The site considered here on MlaB, an intermembrane phospholipid transport system binding protein from Haemophilus influenzae, poses a problem of mixed chemistry. Oily side chains lie beside polar and charged ones, and covering the surface displaces water from both kinds.

The target sequence is: MLNWDLQKNNDKITLFLFGELSRSTLLPMWQQRGVFLSASTLDKTIVEWNLSDLQHIDSAGFAALCDFLRECQKLNKTVRLVYPPKQLLTLADLFGLSDWIANFI

The starting design, a helical minibinder of 93 residues, is: MSKLELTKKAKKVIKIFLKALREKEAASGLSDINQKRLEELQRTLERANELIKILEAGKKLSTAQQYGFQGVRMAYNFLSKNPDSEIEKIKNQ

Predicted structure:
Amino acid sequence: MLNWDLQKNNDKITLFLFGELSRSTLLPMWQQRGVFLSASTLDKTIVEWNLSDLQHIDSAGFAALCDFLRECQKLNKTVRLVYPPKQLLTLADLFGLSDWIANFI
Amino acid sequence: MSKLELTKKAKKVIKIFLKALREKEAASGLSDINQKRLEELQRTLERANELIKILEAGKKLSTAQQYGFQGVRMAYNFLSKNPDSEIEKIKNQ
């Protein structure tokens, strides 16, 4: 199961991911992307993705996350990843994206 | 190149890397990073095999299957660019 939440504070927007981001779980979040990736919703300069409660990610989930990060960059946001699970870093290595992912950490 | 053609090429490249990892394992065992590479490439191969069945049946990919394909394409693009160099990393890690 995948759950997500969006919190705003003075300086940043934080997107929390909980549980599993995978081929089997990503669709409901992807369907809501027009909301949580909109310029009106992302109305701070810093967008932080908090992955401390993300327990599983597969290659489909990784590809979807990469698309979300690119959309935030297209909105001219300073994008951060905090508490990336080891599996995310392994997928980044496997796909030759470790340097790109490291820019967010 | 079509999604089917790319996925078949990705499968061939992934098998080459899996062979290199299994040979390293037999020779000296796998480091933590190489064990994780083996596991993720095995999963990527499974995804490639599933995608080939769907695409050969002439079916369109669902959204979740499209992200699965993007994962396979990412692996192909990276591993096929400099395969001998990436194999040497496996041997040396």

All structures and binding outcomes here are computed, not measured. Every mutation is in the binder, and each variant is built on and compared with the current lead, the best design so far. That is initially the starting design, which cannot be placed reliably on the target, so its contacts are unknown.

Is valine in place of Glu40, in helix 2, an upgrade? No, it is a predicted downgrade. Exchanging an acid for a small hydrophobic group leaves the binder's placement uncertain, with no contacts to explain the loss.

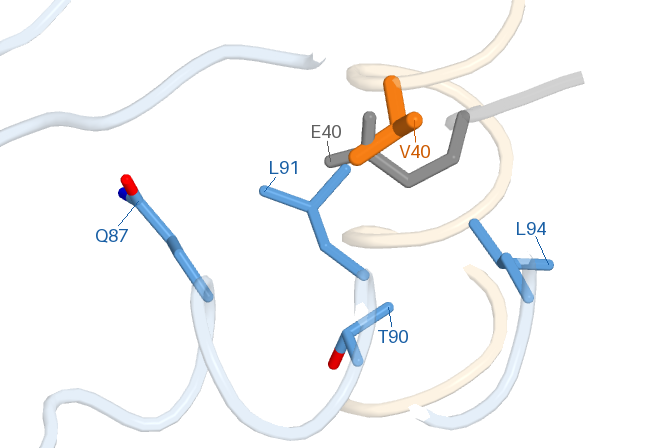
Valine (orange) in place of Glu40 (gray), with target Gln87, Thr90, Leu91 and Leu94 (blue). The close-ups each come from a single predicted structure, whose polar contacts are dashed; the text counts only contacts that most of the models share.

Would you expect tryptophan in place of Ala75, in helix 3, to loosen the binder's hold? Yes, the modelled hold loosens. Tryptophan needs much more room than alanine, but the structure is too uncertain to show whether crowding is responsible.

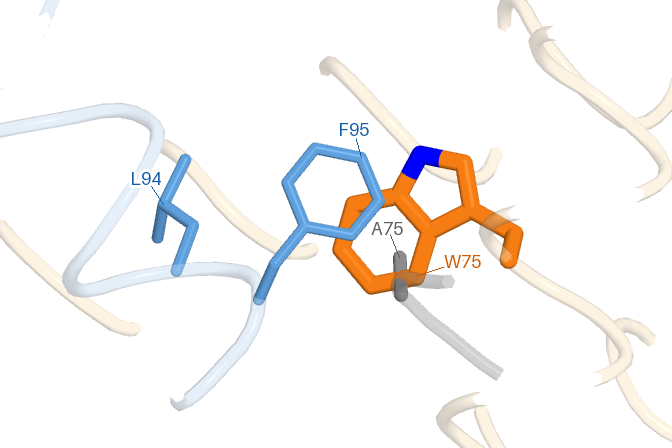
Tryptophan in place of Ala75, with target Leu94 and Phe95.

Does tyrosine in place of Phe78, also in helix 3, affect binding? It seems to: predicted binding weakens. The ring gains only a hydroxyl, whose surroundings cannot be established.

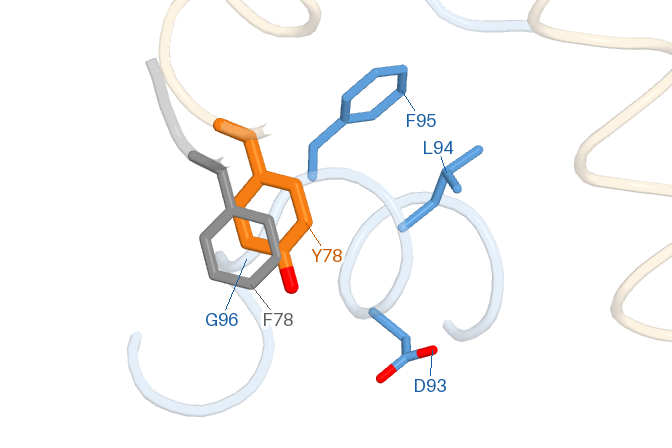
Tyrosine in place of Phe78, with target Asp93, Leu94, Phe95 and Gly96.

Is aspartate in place of Glu50, in helix 2, an upgrade? No, it is computed to be a downgrade. The charge stays and the side chain shortens by one carbon, but no dependable contacts reveal why that matters.

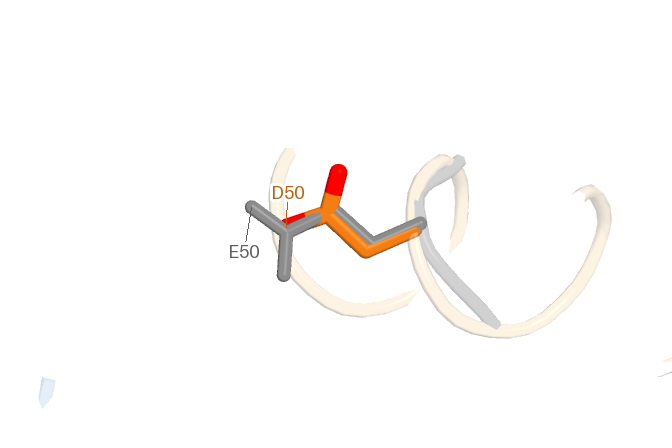
Aspartate in place of Glu50, with the old binder overlaid on the new pose and no target residue near enough to draw.

Would you expect phenylalanine in place of Gly71, in helix 3, to loosen the hold? Yes, it loosens in the prediction. A large ring now stands where there was no side chain, and the binder still has no settled position.

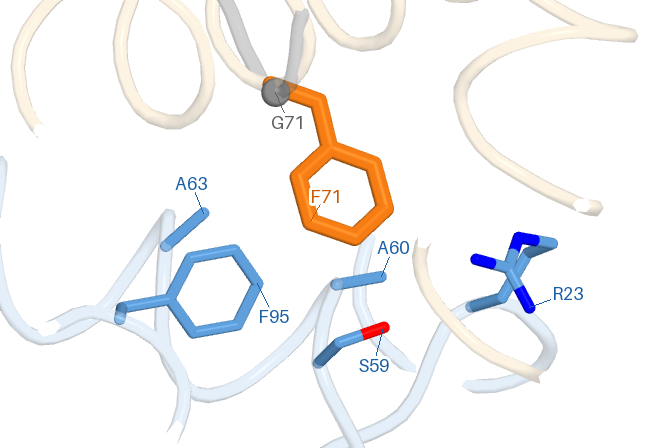
Phenylalanine in place of Gly71, old binder overlaid on the new pose, with target Arg23, Ser59, Ala60, Ala63 and Phe95.

Can you tell whether methionine in place of Tyr67, in helix 3, affects binding? It seems to: modelled binding weakens. Methionine lacks both the ring and the hydroxyl, though this uncertain complex cannot say whether either is missed.

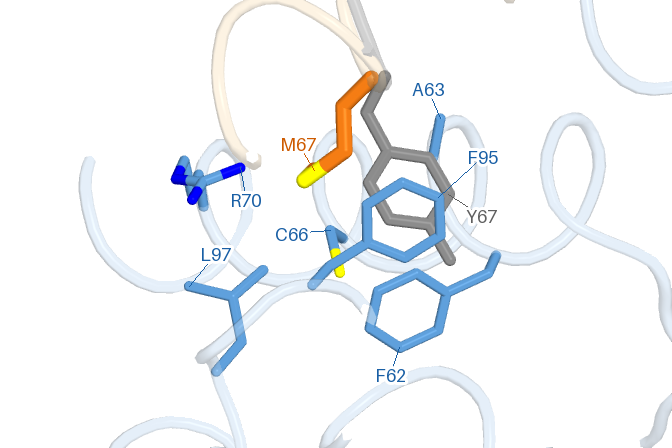
Methionine in place of Tyr67, old binder overlaid on the new pose, with target residues including Phe62, Phe95 and Leu97.

Is glycine in place of Arg37, in helix 2, an upgrade? No, the prediction is a downgrade. Glycine tends to destabilize helices, a possible cause, but the interface remains unresolved.

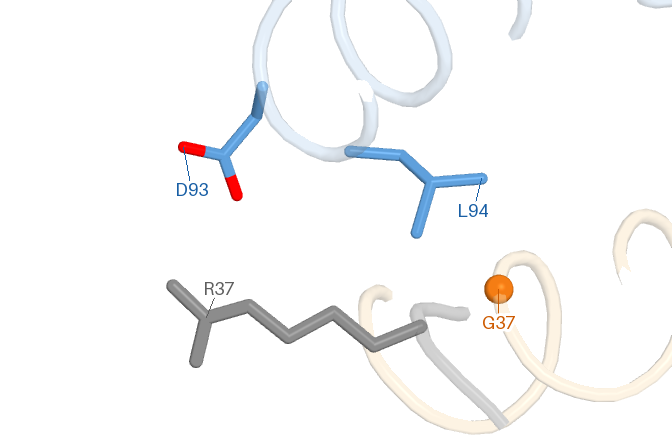
Glycine in place of Arg37, with target Asp93 and Leu94.

Would you expect glutamate in place of Phe78 to loosen the hold? Yes, the computed hold loosens. An aromatic ring gives way to a charge, again without trustworthy contacts to interpret. The starting design remains the current lead.

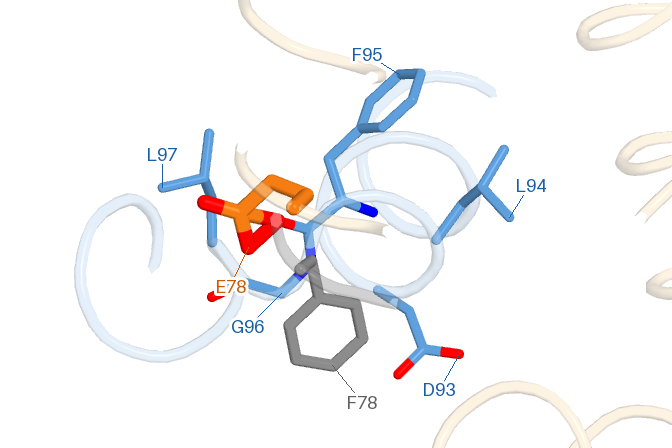
Glutamate in place of Phe78, with target Asp93 through Leu97.

Does glutamate in place of Arg43, a charge reversal in helix 2, affect binding? It seems to: predicted binding improves greatly, and the binder takes up a well-defined position. Glu43 forms a salt bridge with target Arg23, although it also lies near the negative target Asp58. Plausibly the old arginine repels Arg23, and the acid turns that repulsion into attraction. This variant becomes the current lead.

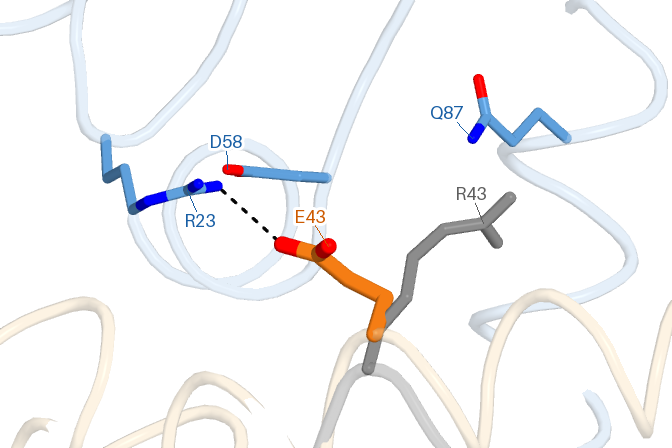
Glutamate in place of Arg43, with target Arg23, Asp58 and Gln87.

Is leucine in place of Tyr67, together with asparagine in place of Phe78, an upgrade? In the current lead, Tyr67 rests against target Leu26, Trp30, Ala60, Ala63, Ala64 and Asp67, hydrogen bonding to Trp30 and Asp67. Phe78 covers target Leu94, Phe95 and Gly96.

No, the pair is a predicted downgrade. Leucine keeps the hydrophobic neighbours but loses the hydrogen bonds. Asparagine stays against target Phe95 and Gly96 and hydrogen bonds to the Leu94 backbone, while binder Met74 leaves target Phe62 and Ala63. Losing aromatic surface and tyrosine's hydroxyl may explain the result, but neither mutation can be blamed alone.

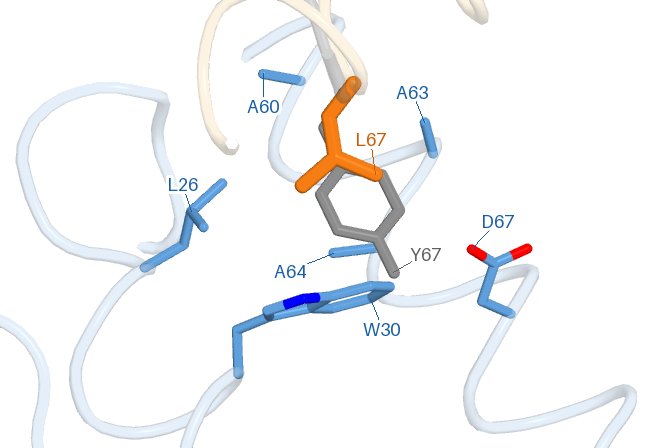
Leucine in place of Tyr67, with target Leu26, Trp30, Ala60, Ala63, Ala64 and Asp67.

Would you expect valine in place of Gly71 to loosen the hold? The glycine only grazes target Ser59, Ala63 and Phe95.

No, the predicted hold tightens greatly. Valine nestles against target Ser59, Ala60 and Phe95, and the binder shifts. Its Glu40 moves from target Gln87 and Leu91 to Ser59 and Phe95, and its Arg37 loses a salt bridge with target Asp93. A compact side chain may fill a gap in this particular arrangement; the phenylalanine tried earlier differs in both size and background. Val71 is carried forward.

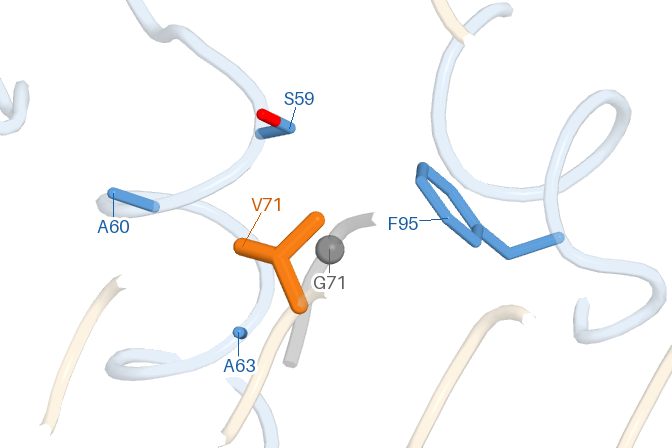
Valine in place of Gly71, with target Ser59, Ala60, Ala63 and Phe95.

Does valine in place of Glu40, combined with isoleucine in place of Thr63, affect binding? Glu40 hydrogen bonds to target Ser59 and touches Phe95, while Thr63, in helix 3, lies against target Leu27 and Trp30.

It seems to: computed binding improves greatly. Val40 meets target Leu94 and Phe95, and Ile63 keeps the threonine's partners. Target Arg23 switches its salt bridge from binder Glu43 to Glu50 and gains a hydrogen bond to the backbone of binder Ala64. Both mutations put nonpolar side chains against nonpolar surface, which probably makes burial more favorable. Their shares cannot be separated, and Val40 alone is unfavorable in the starting design. Both join the current lead.

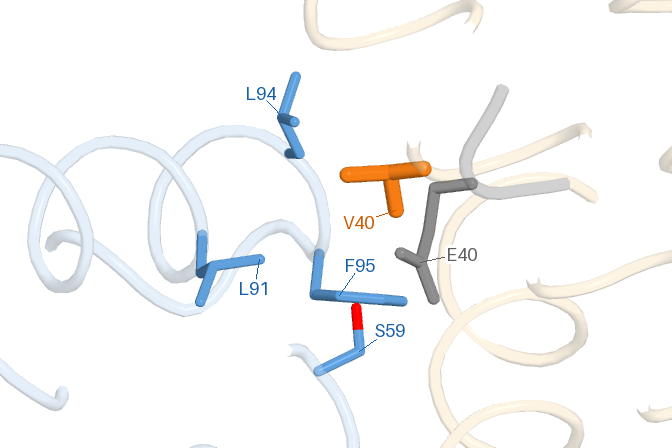
Valine in place of Glu40, with target Ser59, Leu91, Leu94 and Phe95.

Is serine in place of Lys36 an upgrade? This helix 2 lysine leans on target Thr90 and Leu94.

No, the prediction is more of a sidegrade. Serine hardly reaches either residue, which suggests that the lysine's contacts contribute little. The current lead keeps Lys36.

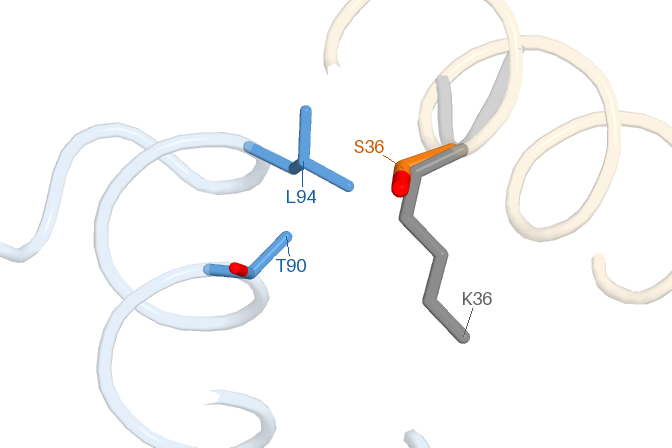
Serine in place of Lys36, with target Thr90 and Leu94.

Would you expect isoleucine in place of Val40, along with asparagine in place of Gln70, to loosen the hold? Val40 touches target Leu94 and Phe95, and Gln70, in helix 3, hydrogen bonds to target Asp67.

Yes, the modelled hold loosens. Isoleucine keeps valine's partners, but the shorter asparagine loses the hydrogen bond and only brushes target Trp30, Ala63 and Asp67. Binder Lys36 and Arg37 also part from target Leu94, and binder Glu50 loses its salt bridge. Extra bulk at position 40, shorter reach at 70, or both could be responsible. Neither mutation is kept.

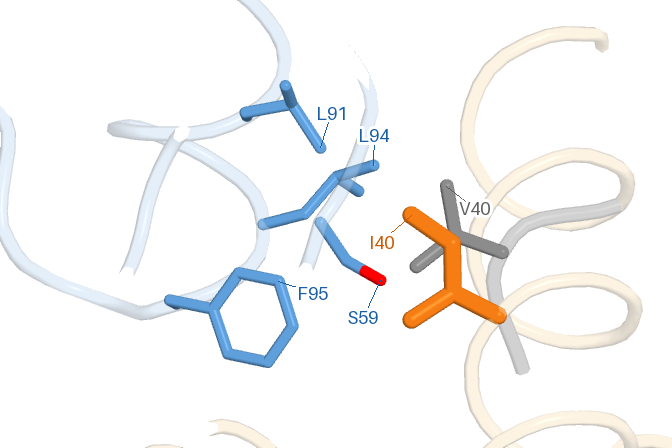
Isoleucine in place of Val40, with target Ser59, Leu91, Leu94 and Phe95.

Can you tell whether alanine in place of Ile33 affects binding? This helix 2 isoleucine sits against target Leu94.

It seems to: predicted binding probably weakens. Alanine makes no consistent contact with the target, and binder Ala64 loses its backbone hydrogen bond to target Arg23. Less hydrophobic cover over target Leu94 is a possible cause. Ile33 stays.

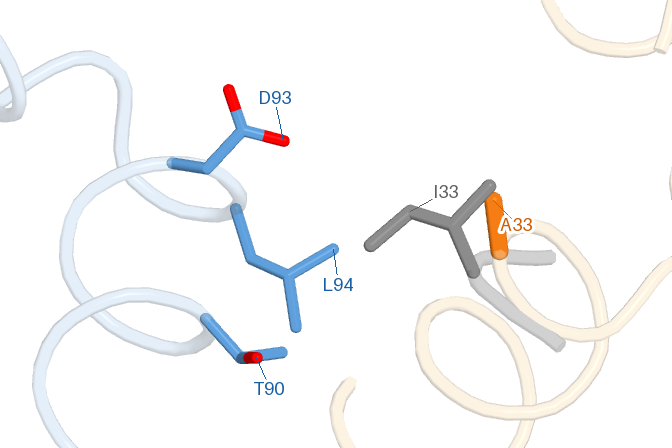
Alanine in place of Ile33, with target Thr90, Asp93 and Leu94.

Is asparagine in place of Phe78, this time on its own, an upgrade? The ring lies across target Leu94, Phe95 and Gly96.

No, it is probably a downgrade in the prediction. Asparagine touches target Leu97 instead, and salt bridges rearrange elsewhere. A preference for a nonpolar ring would fit this result and those for tyrosine and glutamate. The current lead retains Phe78.

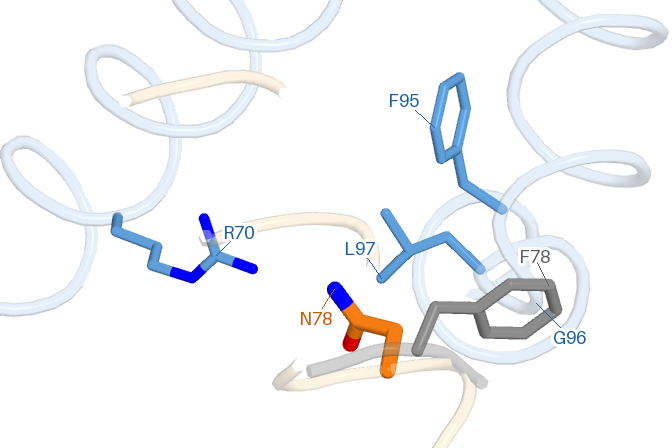
Asparagine in place of Phe78, old binder overlaid on the new pose, with target Arg70, Phe95, Gly96 and Leu97.

Would you expect aspartate in place of Arg47 to loosen the hold? This helix 2 arginine lies against target Arg23, bringing positive charges together.

No, the computed hold is essentially unchanged. Asp47 and binder Glu43 both form salt bridges with target Arg23, but binder Glu50 and Ala64 lose their bonds to it, and Glu43 comes near the like charge of target Asp58. Arg23 appears to trade partners for no net gain. Arg47 stays.

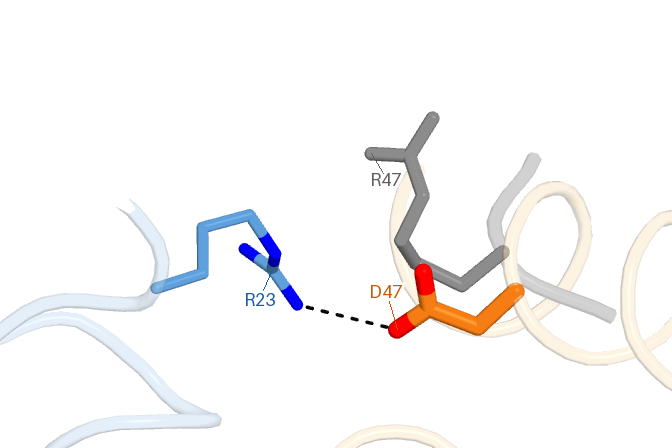
Aspartate in place of Arg47, with target Arg23.

Does glycine in place of Val71 affect binding? The valine presses against target Ser59, Ala60 and Phe95.

It seems to: predicted binding improves, and the mutation is kept. Glycine only skims target Ser59, Ala63 and Phe95, so the benefit probably arises elsewhere. Binder Arg37 regains its salt bridge with target Asp93, and binder Val40 exchanges target Phe95 for Thr90 and Leu91, although binder Ile33 and Lys36 leave target Leu94. Valine is favored at position 71 while the binder carries Glu40 and Thr63; with Val40 and Ile63 present, removing it may let helix 2 seat better.

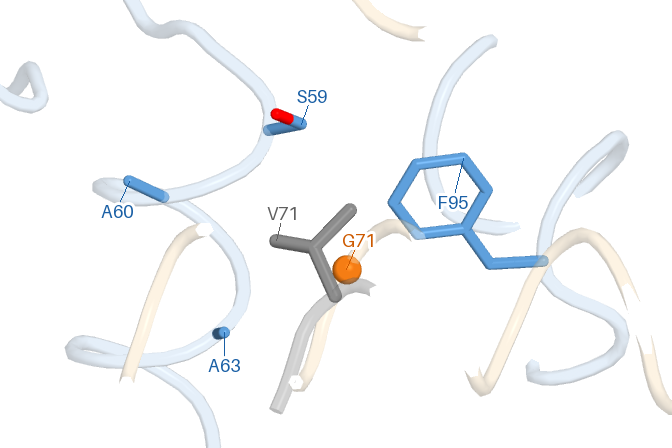
Glycine in place of Val71, with target Ser59, Ala60, Ala63 and Phe95.

This last variant is the best overall, with a confidently modelled interface and far better predicted binding than the start. It carries valine in place of Glu40, glutamate in place of Arg43 and isoleucine in place of Thr63.

Its sequence is: MSKLELTKKAKKVIKIFLKALREKEAASGLSDINQKRLEVLQETLERANELIKILEAGKKLSIAQQYGFQGVRMAYNFLSKNPDSEIEKIKNQ

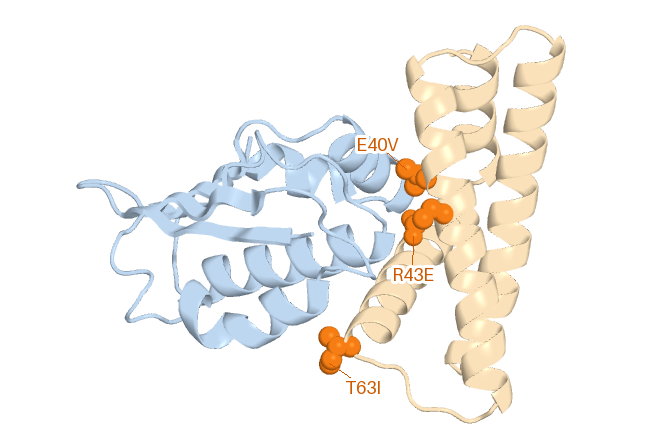
The whole final complex, with the target pale blue, the binder pale orange and side chains that differ from the start as orange spheres.

The predictions favor a binder that covers both of this target's hydrophobic patches. Around target Leu91, Leu94, Phe95 and Leu97, that cover comes from binder Val40, Leu41, Met74, Ala75 and Phe78, with a nonpolar ring apparently preferred at 78. Around target Leu26, Leu27 and Trp30, it comes from binder Ile63 and Tyr67, whose ring and hydroxyl offer both packing and hydrogen bonds. Val40 and Ile63 are supported only as a pair, and alongside them glycine is preferred to valine at 71.

Among polar positions, the clearest predicted preference is for glutamate at binder position 43, which in the final complex hydrogen bonds to target Ser59. Binder Glu50 pairs with target Arg23 and binder Arg37 with target Asp93, while positions 36 and 47 tolerate the changes tried. The predictions argue against arginine at 43, against replacing Tyr67 or Phe78 with the residues tried, and against enlarging Val40 while shortening Gln70. At least in the starting design, they also disfavor large rings at 71 and 75, glycine at 37 and a shorter acid at 50.